The starting design is a nanobody (VHH) modelled against a UPF0033 domain-containing protein from Methylophilus, whose sequence here may cover just one domain. All structures are computed, and each verdict rests on a predicted interface score, with no affinity measured.

Target sequence: MHTNIDIELDLTGLDSPLPMLKTKELLDSLSSGQVVLVKTTAAGSEQNIRNLINNHPVTLLSLHKQDGVFNFLIEKDAAL

Starting nanobody: EVQLVESGGGLVQAGGSLRLSCVASGITVSSSAMAWYRQPPGNERDWVATIWGGLLDYADSVKGRFTVSRDNAKNTLYLQMNSLEPEDTATYYCWDYDDDIWGQGTLVTVSS

Predicted starting complex, target first:
């Protein structure tokens, strides 16, 4: 598990559509190599955020669920 | 400036269908994070559906009955509503997340 997190985005307690949209906003703003931790509890959030990752130049480093909280560790891919 | 204009609302009997339109200017619908909301009479706005790129999500109450789509040439977002129920009666709004802009809404009334 990486310990060098550049941005932590806590979306716990937020209802749709905010977890997906705020994650999109963050992913759009990242510089190459930045690592972010996104936390959410909303139903369906896991699949929506996985879909965002698959459609952005980012890599999911890990996903951990603890106490109803999904923790997504995401890295912005290198610029070409 | 961003403008969103909804249309297509009206009176329909339960079990019927309607398609709502949201014509956008000042943004490009195909690349924008957009959503449909609805406000039942005397209640708060409730989220209905979200579209962003190729990603779609729906509120549980409308899954399987409502479909979001878009026409990029017309810069228009659609909400196809099937199997309508009286509980779907509301003013429907489209919303642009990035600019926090709402349309003026279009009223849908579903009678039994």

Residues are numbered sequentially along each chain, without an antibody numbering scheme. The nanobody lies against a largely helical patch, with its framework residue W47 resting on the target's loop residues S16 and P17. In CDR2, T50 touches the target's P17 and M20, W52 meets K24 and L52, L55 meets N51 and L52, and D57 hydrogen-bonds to N48. In CDR3, W95 and Y97 both cover the target's L21, and Y97 also lies against E25 and hydrogen-bonds to it.

Each step changes the nanobody and is compared with the parent, the best design so far.

## Step 1: CDR1 and CDR2

A33P+T50S+W52R+L55F is inferior to the parent by the score. The variant has no reliable pose, so only the old contacts can guide us. Serine lacks the methyl group that T50 can offer the target's P17 and M20, and arginine puts a positive charge where W52 meets the target's K24. Either could hurt, as could a proline constraining CDR1.

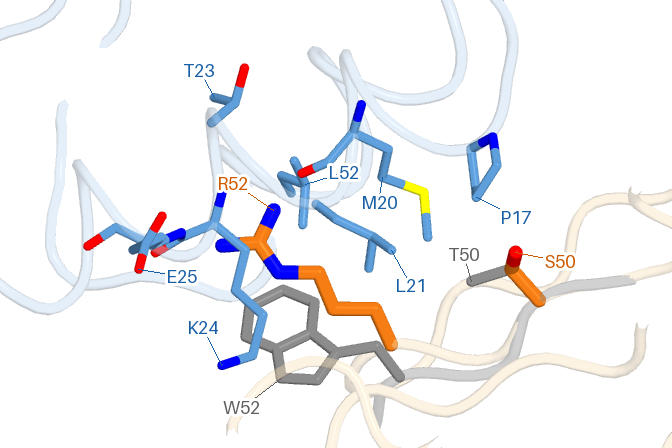
W52R and T50S, laid onto the parent's pose near the target's P17, M20, K24 and L52, with old side chains gray, new ones orange and target residues blue. In every panel, a dashed line is a polar contact in that particular model; the text follows the consensus of the predictions, so the two can differ.

## Step 2: Four contact positions

By the score, T50L+L55G+D57N+Y97S is inferior. Its placement is uncertain. Glycine removes the side chain touching the target's N51 and L52, and serine removes the ring covering L21, so lost packing is a plausible cause.

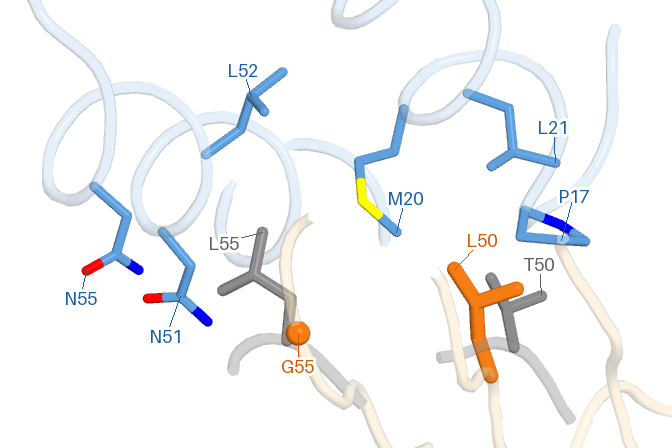
T50L and L55G beside the target's P17, M20, N51 and L52.

## Step 3: Positions 33 and 97

A33G+Y97F comes out far inferior. No dependable pose emerges. The binder's A33 only grazes the target's L21, while phenylalanine keeps the ring of Y97 but lacks its hydroxyl. That points to the hydrogen bond with the target's E25, although glycine may also loosen CDR1.

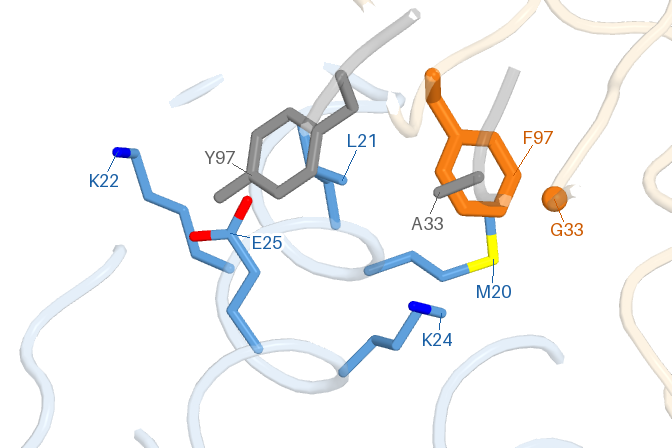
Y97F and A33G near the target's L21 and E25.

## Step 4: Positions 50 and 98

The score rates T50Y+D98E inferior to the parent. The binder's D98 has no lasting target contact, whereas T50 sits against the target's P17 and M20. A tyrosine may be too bulky there, though the variant's pose is too uncertain to show a clash.

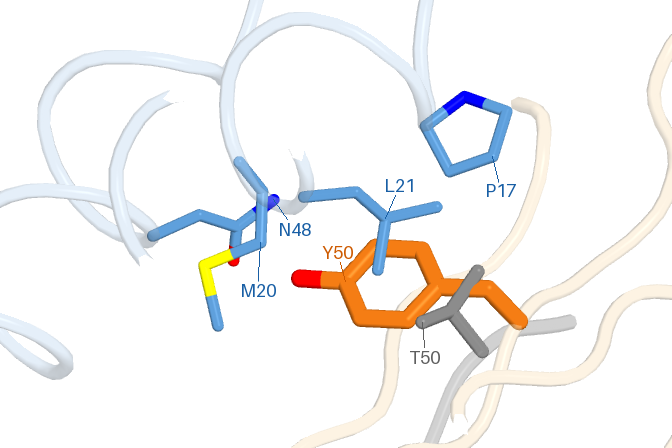
T50Y with the target's P17, M20, L21 and N48.

## Step 5: CDR2 and position 99

W52D+L55F+D57N+D99N is also inferior by the score. It cannot be placed with confidence. Aspartate might seem a good partner for the target's K24, but it gives up the broad ring that W52 lays against that lysine and L52. With three other changes present, this remains a suspicion.

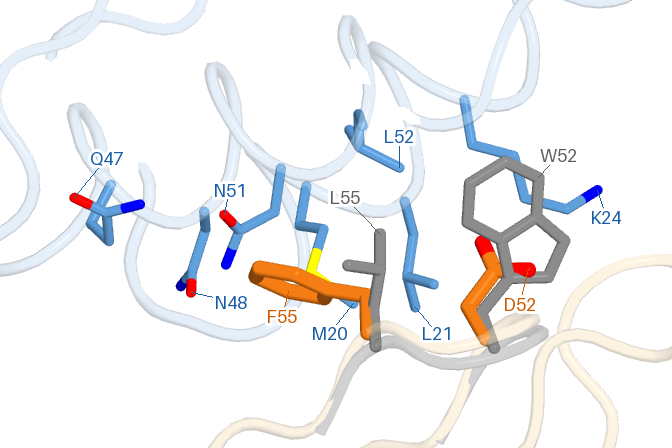
L55F and W52D, laid onto the parent's pose near the target's K24, N51 and L52.

## Step 6: Positions 52 and 57

Taken alone, the pair W52D+D57N is inferior too. The pose is again unresolved, so the other two changes in step 5 are not needed for a loss. Besides the missing tryptophan, neutral asparagine may accept a hydrogen bond from the target's N48 less well than D57 does.

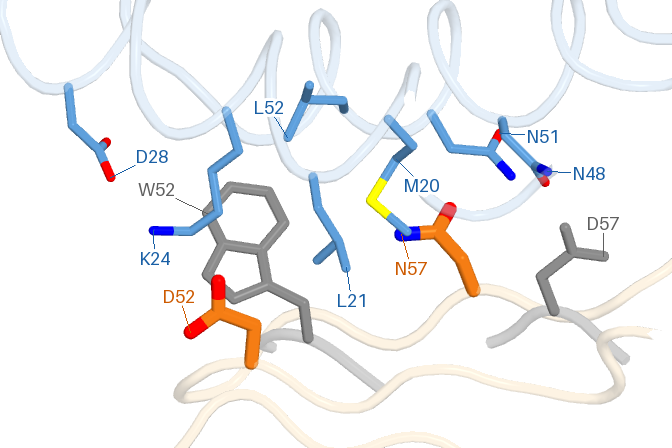
W52D and D57N near the target's K24, N48 and L52.

## Step 7: Positions 55 and 97

L55G+Y97W yields a design inferior to the parent. Its position on the target is unsettled. Tryptophan could still cover the target's L21, but its hydrogen-bond donor sits differently from tyrosine's and may miss E25. Glycine meanwhile strips away the leucine's packing.

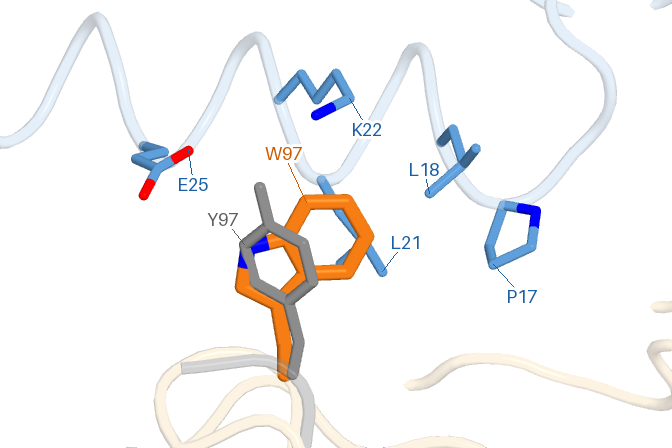
Y97W, laid onto the parent's pose beside the target's L21 and E25.

## Step 8: Neighbours in CDR3

With Y97H+D98E, the design is far inferior by the score. No trustworthy pose remains. Histidine is shorter and more polar than tyrosine, so it may neither cover the target's L21 nor reach E25. The binder's position 98 also keeps a negative charge in the vicinity of that glutamate.

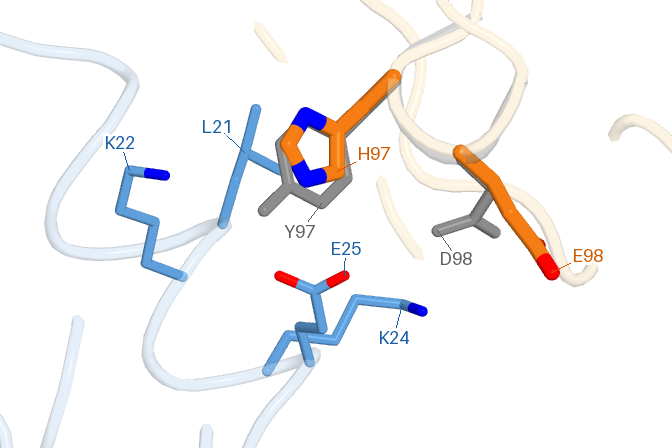
Y97H and D98E, laid onto the parent's pose near the target's L21, K22 and E25.

## Step 9: Valine and lysine

L55V+Y97K proves far inferior to the parent. Lysine could in principle pair with the target's E25, but no convincing pose forms. A flexible charged chain is probably a poor substitute for a ring over L21, and valine shortens the reach toward the target's N51 and L52.

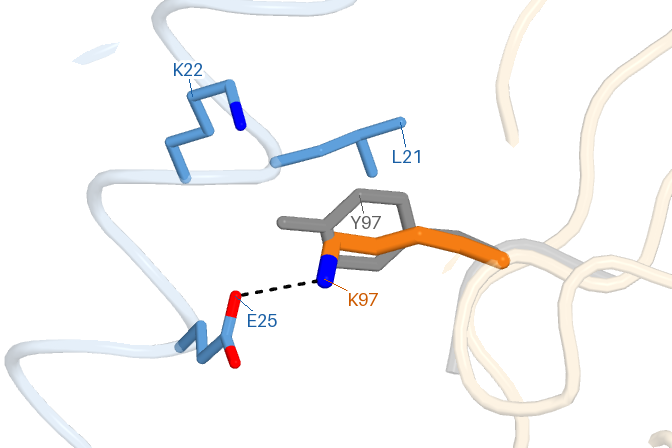
Y97K beside the target's L21, K22 and E25.

## Step 10: Positions 55 and 57

The score marks L55R+D57Y as far inferior. The variant's placement is in doubt. Arginine brings charge to a packing contact with the target's L52, and tyrosine replaces the compact carboxylate bonded to N48. Both are plausible costs, even with CDR3 untouched.

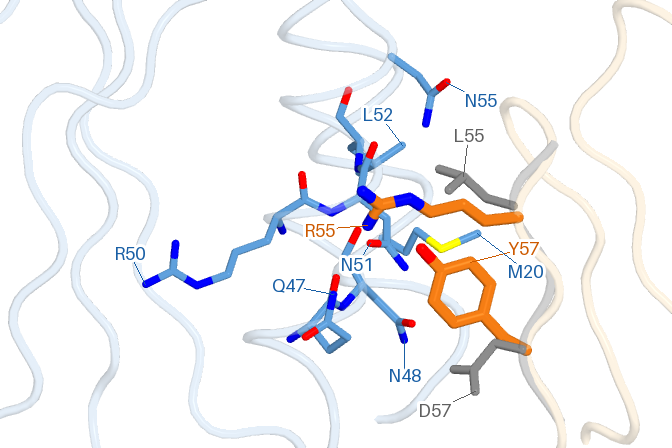
D57Y and L55R, laid onto the parent's pose near the target's N48, N51 and L52.

## Step 11: Positions 34 and 50

M34L+T50V is far superior by the score and becomes the parent. Valine has threonine's branched shape with a methyl in place of the hydroxyl, and it packs against the target's P17 and L21, where threonine met P17 and M20. A wholly nonpolar side chain plausibly suits this hydrophobic patch.

Nearby, the binder's W47 gains contact with the target's M20 and W52 with E25, while L55 loses N51. Position 34 has no stable target contact before or after, but an indirect contribution cannot be excluded.

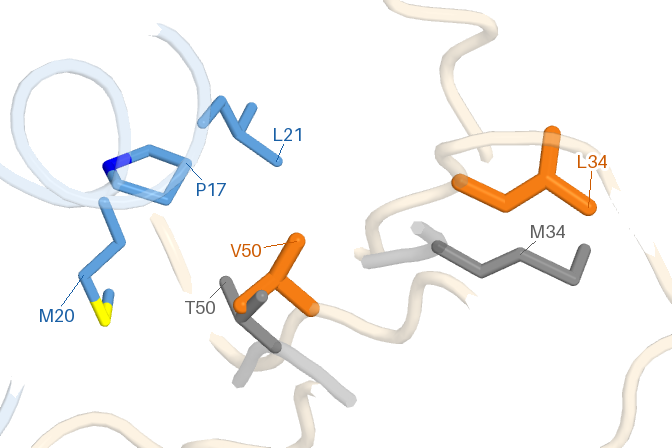
T50V and M34L with the target's P17, M20 and L21.

## Step 12: CDR2 and position 97

Against the new parent, V50T+W52D+L55M+Y97F is far inferior. No pose is well supported. The changes undo the valine, remove a tryptophan now spanning the target's L21, K24 and E25, replace a leucine now on M20 and K24, and delete the hydroxyl of Y97. Their costs cannot be separated.

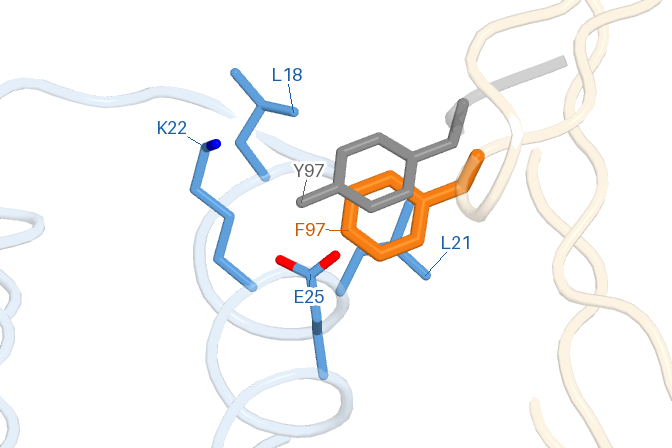
Y97F among the target's L18, L21, K22 and E25.

## Step 13: Positions 54 and 98

G54D+D98R is superior by the score, and both changes are carried forward. In the parent, the binder's D98 lies close to the target's E25, putting two negative charges together. Arginine makes no persistent contact, so relief of repulsion is a likelier explanation than a new salt bridge. Position 54 stays off the target, and contacts do not reveal its role.

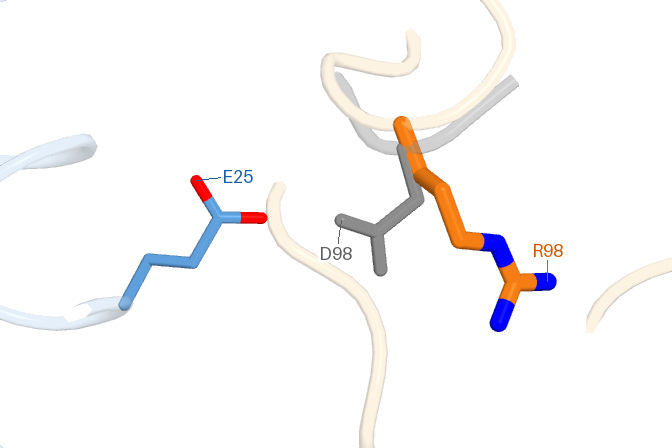
D98R and the target's E25.

## Step 14: Across three loops

A33Y+V50A+W95D+Y97R falls far inferior to the parent. The complex is no longer reliably placed. The binder's V50, W95 and Y97 all cover the target's L21, and shrinking one while charging the other two probably dismantles that hydrophobic cluster. Tyrosine at 33 adds bulk beside the same leucine.

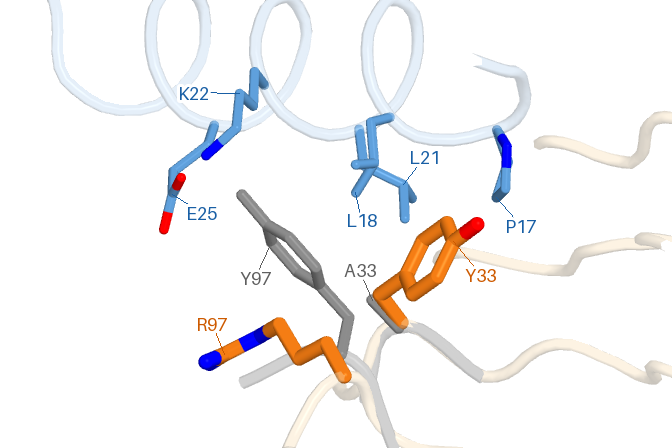
Y97R and A33Y, laid onto the parent's pose near the target's L18, L21 and E25.

## Step 15: Phenylalanine and asparagine

By the score, L55F+Y97N is far inferior. Its pose is indeterminate. Asparagine can hydrogen-bond, but seems too small to span the target's L18, L21 and E25 as Y97 does. That loss could mask any effect of phenylalanine where L55 meets the target's M20, K24 and L52.

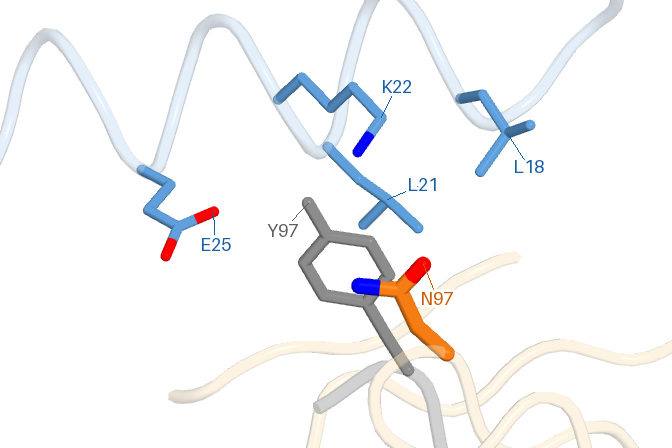
Y97N beside the target's L18, L21 and E25.

## Step 16: Positions 31, 55, 56 and 99

S31T+L55Y+L56I+D99N is superior by the score and is kept. The binder's Y55 holds leucine's contacts with the target's M20, K24 and L52, so a ring can fit here. Position 56, previously off the target, now hydrogen-bonds to N51 through its backbone. The binder's D57 gains a hydrogen bond to N51 and packing on N48, while losing contact with M20.

Positions 31 and 99 make no regular target contact. A better-seated CDR2 may explain the gain, but no single change can take the credit.

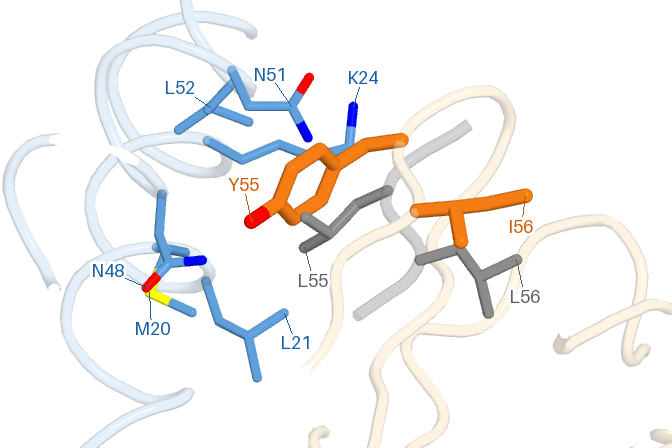
L55Y and L56I near the target's M20, K24, N51 and L52.

## What the predictions favor

The best design comes from step 16 and carries S31T+M34L+T50V+G54D+L55Y+L56I+D98R+D99N. It is far superior to the start by the score, with a confidently predicted interface, though whether it really binds is unknown.

Final nanobody: EVQLVESGGGLVQAGGSLRLSCVASGITVSTSALAWYRQPPGNERDWVAVIWGDYIDYADSVKGRFTVSRDNAKNTLYLQMNSLEPEDTATYYCWDYRNDIWGQGTLVTVSS

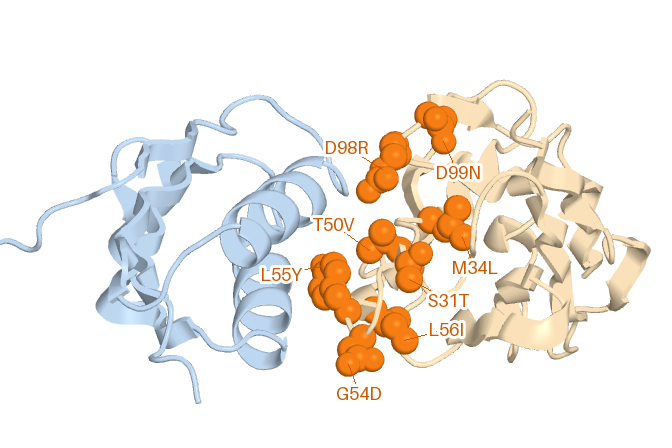
The final complex, with the target pale blue, the binder pale orange and side chains that differ from the start as orange spheres.

The predictions favor nonpolar cover over the target's P17, M20 and L21, supplied by the binder's Y37, W47, V50, W52 and W95. Position 50 appears to want a small, branched hydrophobe. Tryptophan at 52 spans the target's L21, K24 and E25, and leucine or tyrosine at 55 packs against M20, K24 and L52.

Polar contacts complete the site. The binder's Y97 offers a ring for the target's L18 and L21 and a hydroxyl for E25, while D57 bonds to N48 and N51, and the backbone at 56 to N51. Every variant replacing W52, D57 or Y97 is inferior, though always with other changes present. On this evidence, the predictions favor keeping those three, and avoiding charged or stripped-down side chains over the hydrophobic patch and an acidic residue at 98 near the target's E25.